The starting design was an antibody Fv modelled against a STAS domain-containing protein from Methanomicrobiales. Every structure and binding effect described here was computed, not measured.

Target: MTSENTEINLLHTLRKEAGSALKVDIWYEGEIWVFHPVGSIDTGTCGDLEVTLIEGIQQGMRWIVLDMTDVRYISSAGIRVLILGAKTLKQKNGELKLSTLNKTVEEIIQMTGLKKVIPVYPDNQSAIHSFSTKE

Starting design: VH: QVQLVQSGAEVKKPGASVKVSCKASGYTEDFDFMHWVRQAPGQGLEWMGRIDPDDGETKYAPRLQDRVTMTRDTSTSTVYMELSSLRSEDTAVYYCARRDLLSLEYWGQGTTVTVSS VL: DVVMTQSPLSLPVTLGQPASISCKSSQSLSLGGGVSLLNWFQQRPGQSPRRLIYEVSNRSSGVPDRFSGSGSGTDFTLKISRVEAEDVGVYYCMQMSHFPPTFGQGTRLEIK

Co-folded model of the target and the binder:
């Protein structure tokens, strides 16, 4: 990620031009990356999120916050992508965290028990700060 | 891959209790819940409750919450369902079923419990 | 509790012909934005239930593509495009959108 803004902007542009079913905006604060998907994460869209996460990890991202502010709902297919991302990051000594779930998504995440393995925060700033207080 | 093996059939008298076990083998994930579902003879399926085998947290069907208790033994990957104050209408096949995220994918073979005087 | 109503309760079908099973819920199963935790199970004679469909329309691994699910809100359907002898059994819908989870009463499929 040495030219991080340029590469992230290019990935964002290419996904937008391909007519992706899920727009994912990316920005960073220090070594912490924030992914902001817009829309539902389901069977038809979860592949876009998966590619974006895995490509980011391959390019050296290790501390990722998934900003769920604009995620209306998530299906089992989307949840499997979150699990894959979390496992891939853990294998590389990184971590995936979630922020800003709406009530529907929070209920679904609670039903799965995923909060036990993927930490959830009320907003981006609390998620970002959590990386400085633990590993 | 996941296999759920339940304890054998039981015959009980009214007023007694029964405790059915369900042992998981093969691949397991720590955050998946174990559910219990029963089926009276010739009848449909009734959800009884579920347990989180990691921390023992339970939720029970409101109709049964006064009589059902679910526990686990993490050292043997086994969960238990105990139903007290048995009545004849509790005669059923009792299934354990493992949650796969938002659904029930893996089912035990069933345990027949007969309640008769 | 959410009541799940299946129809028909008995479904005699000729081999090779389509079959359709309706499941209606007493409340919407949508979890804001359209997700419904509606499942279909098959129970062959003497066997445990087997999941066919989850989240309305997703087939479980190993389930033939002649099985399909559809629906939204309160109205859901399981379809079998061409019934085979091994499809004999009882079919249940189940919702997990609302606590407690509840099942339909079952539809017995028979070959005629």
């Amino acid at each position: 990620m040495t030219s991080e803004n340029t590469e992230i902007n290019l990935l964002h542009t290419l996904r937008k031009e391909a007519g992706s079913a899920l727009k994912v905006d990316i920005w960073y604060e220090g070594e912490i990356w924030v992914f902001h998907p817009v829309g539902s994460i389901d069977t038809g869209t979860c592949g876009d999120l998966e590619v974006t996460l895995i490509e980011g990890i391959q390019q050296g991202m290790r501390w990722i916050v998934l900003d769920m502010t604009d995620v209306r709902y998530i299906s089992s297919a989307g949840i499997r992508v979150l699990i894959l991302g979390a496992k891939t990051l853990k294998q590389k000594n990184g971590e995936l965290k979630l922020s800003t779930l709406n009530k529907t998504v929070e209920e679904i995440i609670q039903m799965t028990g995923l909060k036990k393995v993927i930490p959830v925060y009320p907003d981006n700033q609390s998620a970002i700060h959590s990386f400085s207080t633990k590993e | 891959q996941v296999q759920l093996v339940q304890s054998g059939a039981e015959v009980k008298k009214p007023g007694a209790s029964v405790k059915v076990s369900c042992k998981a083998s093969g691949y397991t994930e720590d955050f998946d819940f174990m559910h219990w579902v029963r089926q009276a003879p010739g009848q449909g399926l009734e959800w009884m409750g579920r347990i989180d085998p990691d921390d023992g947290e339970t939720k029970y069907a409101p109709r049964l919450q006064d009589r059902v208790t679910m526990t686990r033994d993490t050292s043997t990957s086994t969960v238990y369902m105990e139903l007290s104050s048995l009545r004849s209408e509790d005669t059923a096949v009792y299934y354990c079923a493992r949650r796969d995220l938002l659904s029930l994918e893996y089912w035990g073979q069933g345990t027949t419990v007969t309640v008769s005087s | 509790d959410v009541v799940m109503t299946q129809s028909p309760l008995s479904l005699p079908v000729t081999l090779g012909q389509p079959a359709s099973i309706s499941c209606k819920s007493s409340q919407s199963l949508s979890l804001g934005g359209g997700v419904s935790l509606l499942n279909w199970f098959q129970q062959r004679p003497g066997q445990s239930p087997r999941r066919l469909i989850y989240e309305v329309s997703n087939r479980s691994s190993g389930v033939p593509d002649r099985f399909s699910g559809s629906g939204s809100g309160t109205d859901f359907t399981l379809k079998i495009s061409r019934v085979e002898a091994e499809d004999v059994g009882v079919y249940y819908c189940m919702q997990m959108s609302h606590f407690p989870p509840t099942f339909g009463q079952g539809t017995r499929l028979e070959i005629k």

Numbering runs sequentially along each chain. Heavy-chain Leu101 and Leu102, in CDR-H3, lay across the target's helices, including Ile79, Ile108 and Met111. Beside them, heavy-chain Asp100 formed a salt bridge with target Arg80, and heavy-chain Arg99 hydrogen-bonded to the target backbone. Heavy-chain Asp52 and Asp55 paired with target Lys116, while the light chain met target Tyr73 and Ser76.

## Mutant 1

With heavy-chain phenylalanine 31 and leucine 102 both changed to tyrosine, predicted binding was far weaker than in the starting design, which remained the incumbent. Heavy-chain Phe31 had rested on target Val117, and heavy-chain Leu102 on target Ile79, Ile108, Met111 and Thr112. That largely nonpolar patch may not accept a bulky ring with a hydroxyl, but the mutant could not be placed reliably, and either mutation could have been responsible.

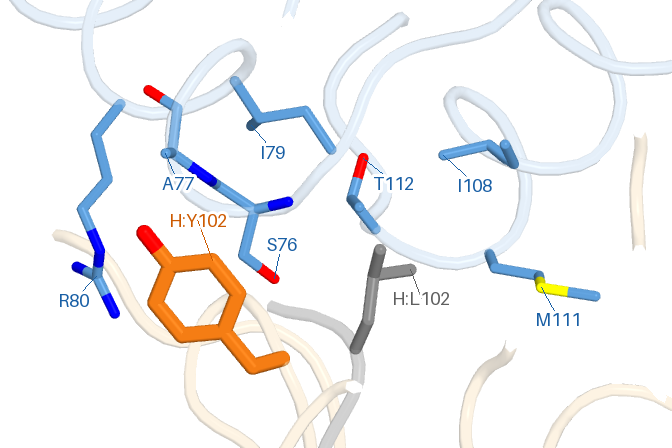
Heavy-chain leucine 102 to tyrosine is overlaid on the earlier pose near target Ile79, Ile108 and Met111, with the old side chain gray, the new orange and target residues blue. Here and below, any dashes link polar atoms that lie close in one sampled model; only those that persist from model to model count as bonds in the text.

## Mutant 2

With light-chain valine 35 mutated to leucine, modelled binding was reduced, and the incumbent stayed. The valine had leaned against target Tyr73. The longer leucine perhaps fitted poorly with CDR-L1 as it stood, though no dependable structure showed this.

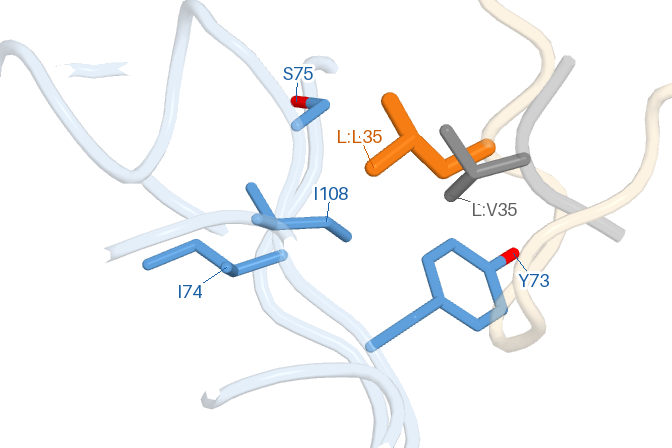
Light-chain valine 35 to leucine is overlaid on the earlier pose beside target Tyr73, Ser75 and Ile108.

## Mutant 3

Mutating light-chain leucine 31 to tyrosine brought no real change in predicted binding, and the mutant was set aside. The leucine had grazed target Thr104 and Ile108. The larger ring settled against target Thr104, apparently too small an addition to matter by itself.

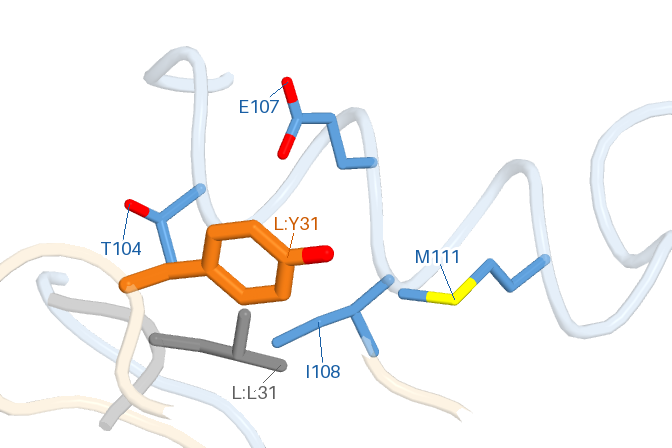
Light-chain leucine 31 to tyrosine is shown with target Thr104, Ile108 and Met111.

## Mutant 4

Between the incumbent and a mutant taking light-chain glutamate 55 to serine and asparagine 58 to tyrosine, the better predicted binder was the incumbent by far. Light-chain Glu55 had hydrogen-bonded to both the backbone and side chain of target Ser76, whereas light-chain Asn58 only brushed target Thr43. Serine may be too short to keep those bonds, but the pose was uncertain and the mutations were not separated.

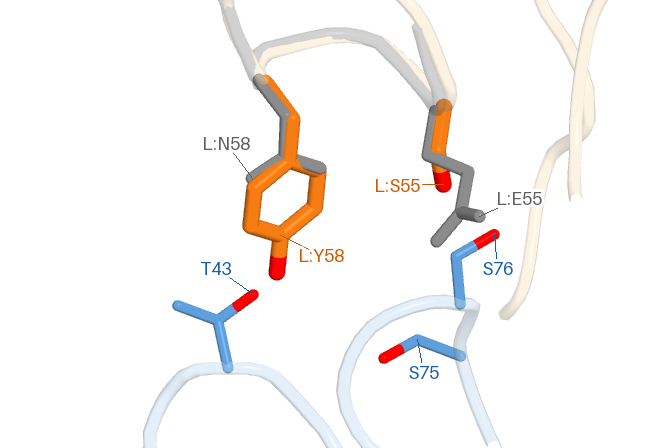
Light-chain glutamate 55 to serine and asparagine 58 to tyrosine are overlaid on the earlier pose near target Thr43 and Ser76.

## Mutant 5

Heavy-chain phenylalanine 33 to lysine, with light-chain leucine 31 to valine, was predicted to leave the antibody binding far less tightly, and neither was kept. The phenylalanine had lightly touched target Met111 and Lys116, and the leucine target Thr104 and Ile108. A positive charge near target Lys116 could be repelled, though without a credible pose the shorter valine could not be excluded as the cause.

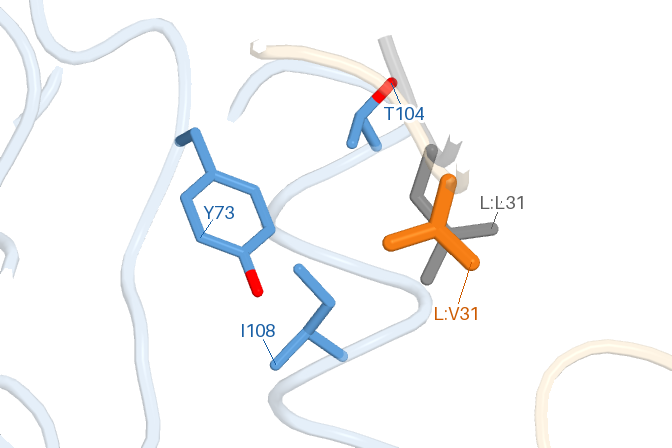
Light-chain leucine 31 to valine is shown with target Tyr73, Thr104 and Ile108.

## Mutant 6

In the light-chain tyrosine 54 to lysine mutant, computed binding was weaker than in the incumbent, which was retained. This framework tyrosine had scarcely reached target Ser76, and the mutant had no reliable placement, so the contacts did not explain the loss.

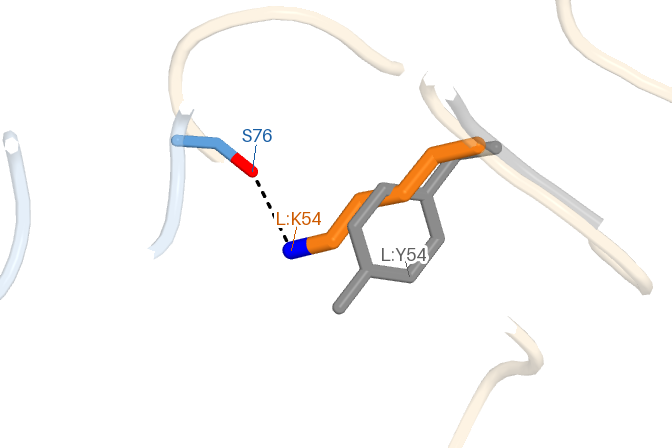
Light-chain tyrosine 54 to lysine is shown beside target Ser76.

## Mutant 7

With light-chain valine 35 changed to tryptophan, predicted binding was sharply reduced, and the valine stayed. No convincing pose emerged. The broad indole ring was plausibly too large for the space that valine occupied against target Tyr73.

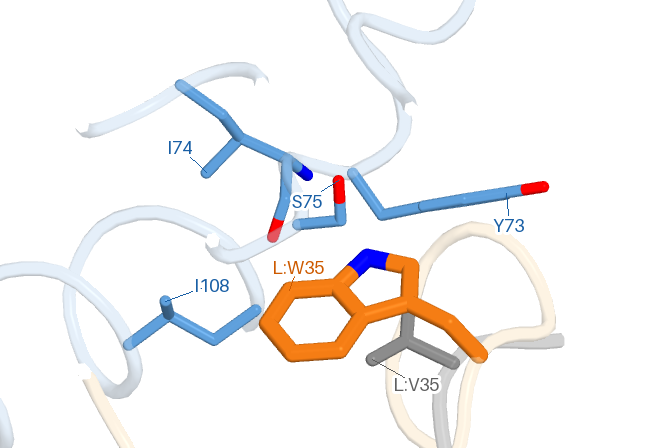
Light-chain valine 35 to tryptophan is overlaid on the earlier pose near target Tyr73, Ser75 and Ile108.

## Mutant 8

The outcome of light-chain leucine 37 to phenylalanine was a predicted loss of binding, so it was dropped. The leucine had just reached target Met111. A rigid ring might have crowded CDR-L1, but that faint contact and the mutant's uncertain pose left the cause open.

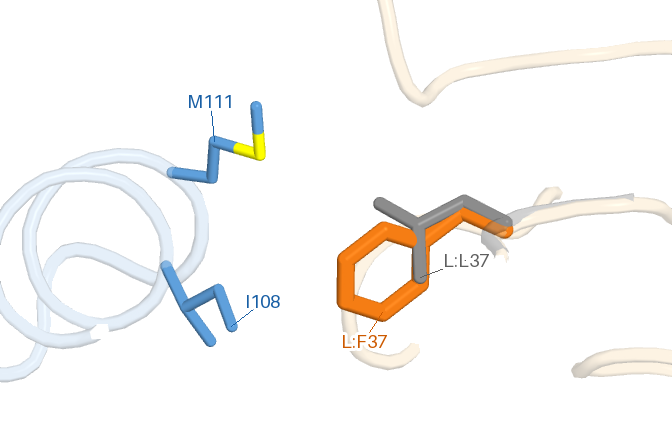
Light-chain leucine 37 to phenylalanine is overlaid on the earlier pose near target Ile108 and Met111.

## Mutant 9

When light-chain leucine 31 to tyrosine was combined with light-chain valine 35 to leucine, the better predicted binder was the mutant, which became the incumbent. Where the old leucine had only skimmed the surface, light-chain Tyr31 lay against target Thr104, Ile108 and Met111. Light-chain Leu35 kept valine's contact with target Tyr73 and added target Ser75 and Ile108. Heavy-chain Asp55 lost its salt bridge to target Lys116.

Alone, the tyrosine had been neutral and the leucine harmful. Together they converged on target Ile108, suggesting that each helped the other cover this hydrophobic patch. Single mutations can therefore be poor guides to combinations.

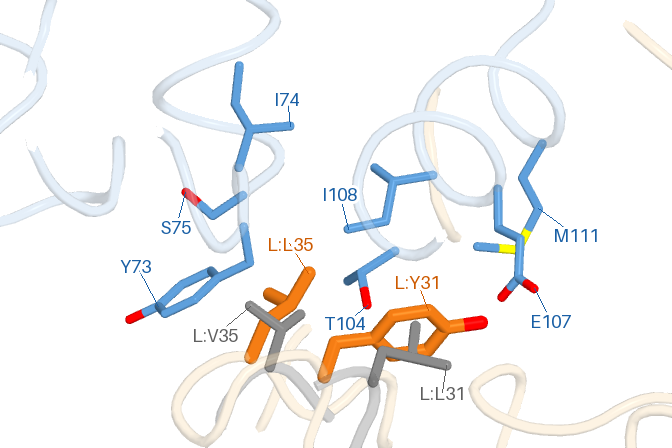
Light-chain leucine 31 to tyrosine and valine 35 to leucine are shown with target Tyr73, Thr104, Ile108 and Met111.

## Mutant 10

Heavy-chain aspartate 30 to tyrosine, with light-chain glutamate 55 to phenylalanine, left the modelled antibody binding far less tightly, and both were discarded. Heavy-chain Asp30 had hydrogen-bonded to target Lys116 through its own backbone, which a new side chain need not disturb. Phenylalanine, however, cannot reproduce glutamate's hydrogen bonds to target Ser76. That made it the likelier cause, although no trustworthy pose or single mutant confirmed this.

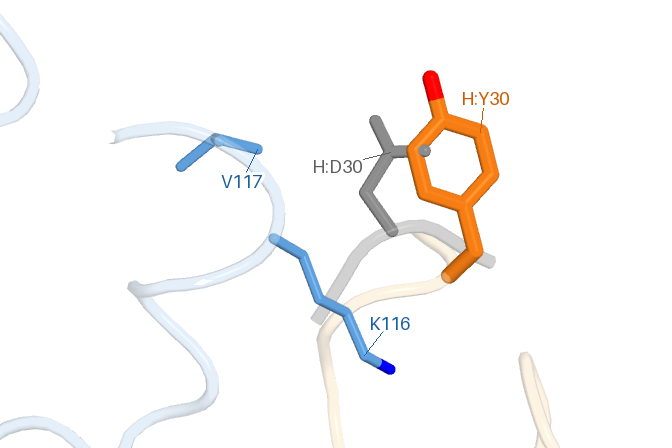
Heavy-chain aspartate 30 to tyrosine is overlaid on the earlier pose beside target Lys116 and Val117.

## Mutant 11

In the heavy-chain arginine 99 to glutamine mutant, predicted binding was far stronger, making it the new incumbent. Arginine had hydrogen-bonded to the backbone of target Met111 and Thr112 and pressed against the latter. Glutamine kept only the bond to target Met111, while heavy-chain Phe33 now rested on target Thr112. A smaller, neutral side chain may have eased the cost of burying a charge and made room for that ring.

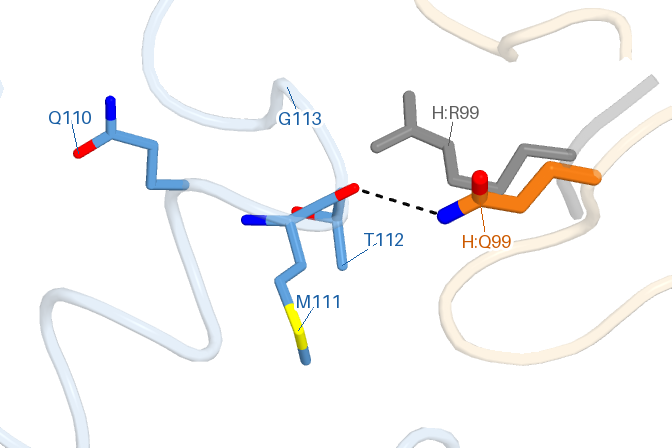
Heavy-chain arginine 99 to glutamine is shown with target Met111, Thr112 and Gly113.

## Mutant 12

With heavy-chain leucine 102 to histidine and light-chain glutamate 55 to serine applied, expected binding was greatly reduced, and the incumbent held. The mutant's position was unresolved. Polar histidine probably suited the patch around target Ile79 and Ile108 less well than leucine, and serine may have fallen short of target Ser76, but their shares of the loss were unknown.

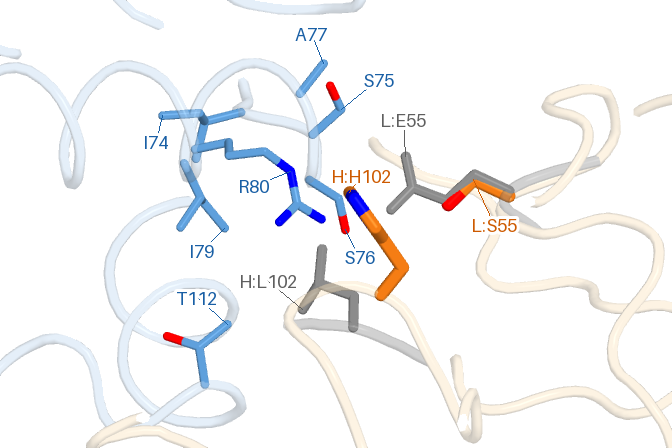
Heavy-chain leucine 102 to histidine and light-chain glutamate 55 to serine are overlaid on the earlier pose near target Ser76, Ile79 and Thr112.

## Mutant 13

Light-chain asparagine 58 to aspartate produced no real change in computed binding and was not carried forward. A glancing contact with target Thr43 became a hydrogen bond. Such a bond may gain little when it merely replaces bonds to water.

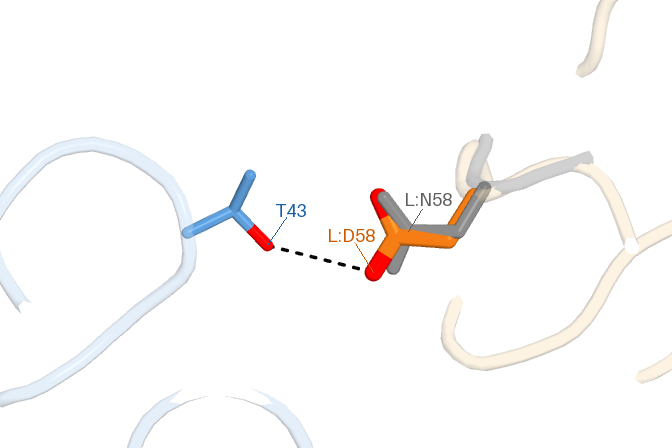
Light-chain asparagine 58 to aspartate is shown beside target Thr43.

## Mutant 14

Of the incumbent and the heavy-chain leucine 101 to aspartate mutant, the incumbent was much the better predicted binder and was kept. The leucine had lain against target Ser76 and Arg80, whereas the mutant found no reliable pose. Aspartate presumably gave up that packing and added a charge that target Arg80, already paired with heavy-chain Asp100, could not offset.

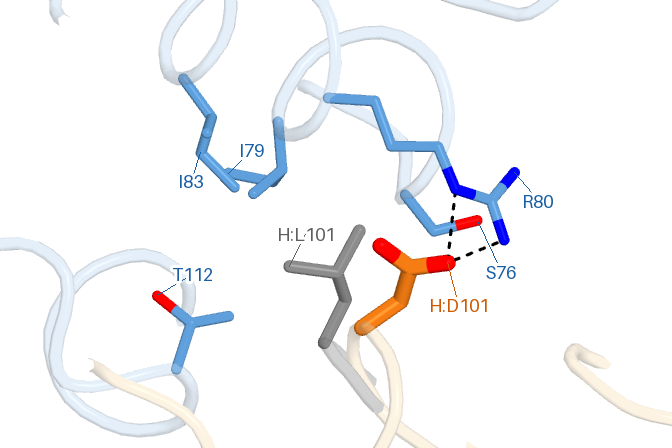
Heavy-chain leucine 101 to aspartate is shown with target Ser76, Ile79 and Arg80.

## The resulting design

Mutant 11 ranked best overall, with predicted binding far above that of the start. It carried light-chain Tyr31 and Leu35 and heavy-chain Gln99.

Final design: VH: QVQLVQSGAEVKKPGASVKVSCKASGYTEDFDFMHWVRQAPGQGLEWMGRIDPDDGETKYAPRLQDRVTMTRDTSTSTVYMELSSLRSEDTAVYYCARQDLLSLEYWGQGTTVTVSS VL: DVVMTQSPLSLPVTLGQPASISCKSSQSLSYGGGLSLLNWFQQRPGQSPRRLIYEVSNRSSGVPDRFSGSGSGTDFTLKISRVEAEDVGVYYCMQMSHFPPTFGQGTRLEIK

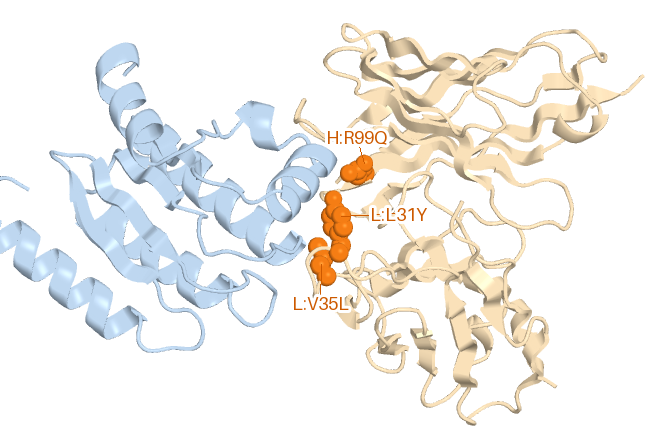
The final complex is shown with the target pale blue, the antibody pale orange and side chains that differ from the start as orange spheres.

The predictions favored hydrophobic cover for the target's helices: leucines at heavy-chain 101 and 102, and light-chain Tyr31 and Leu35 as a pair around target Ile108. Heavy-chain Phe31 and Phe33 and light-chain Leu37 completed the packing. At heavy-chain 99, neutral glutamine was preferred to arginine for bonding to the target backbone. The favored design also kept acidic partners for the target's polar groups: heavy-chain Asp100 for target Arg80, heavy-chain Asp52 and Asp54 for target Lys116, and light-chain Glu55 for target Ser76.

The predictions disfavored aspartate at heavy-chain 101, lysine at light-chain 54, and large rings at light-chain 35 or 37. Replacing heavy-chain Leu102 or light-chain Glu55 also looked risky, although each was changed only alongside another mutation.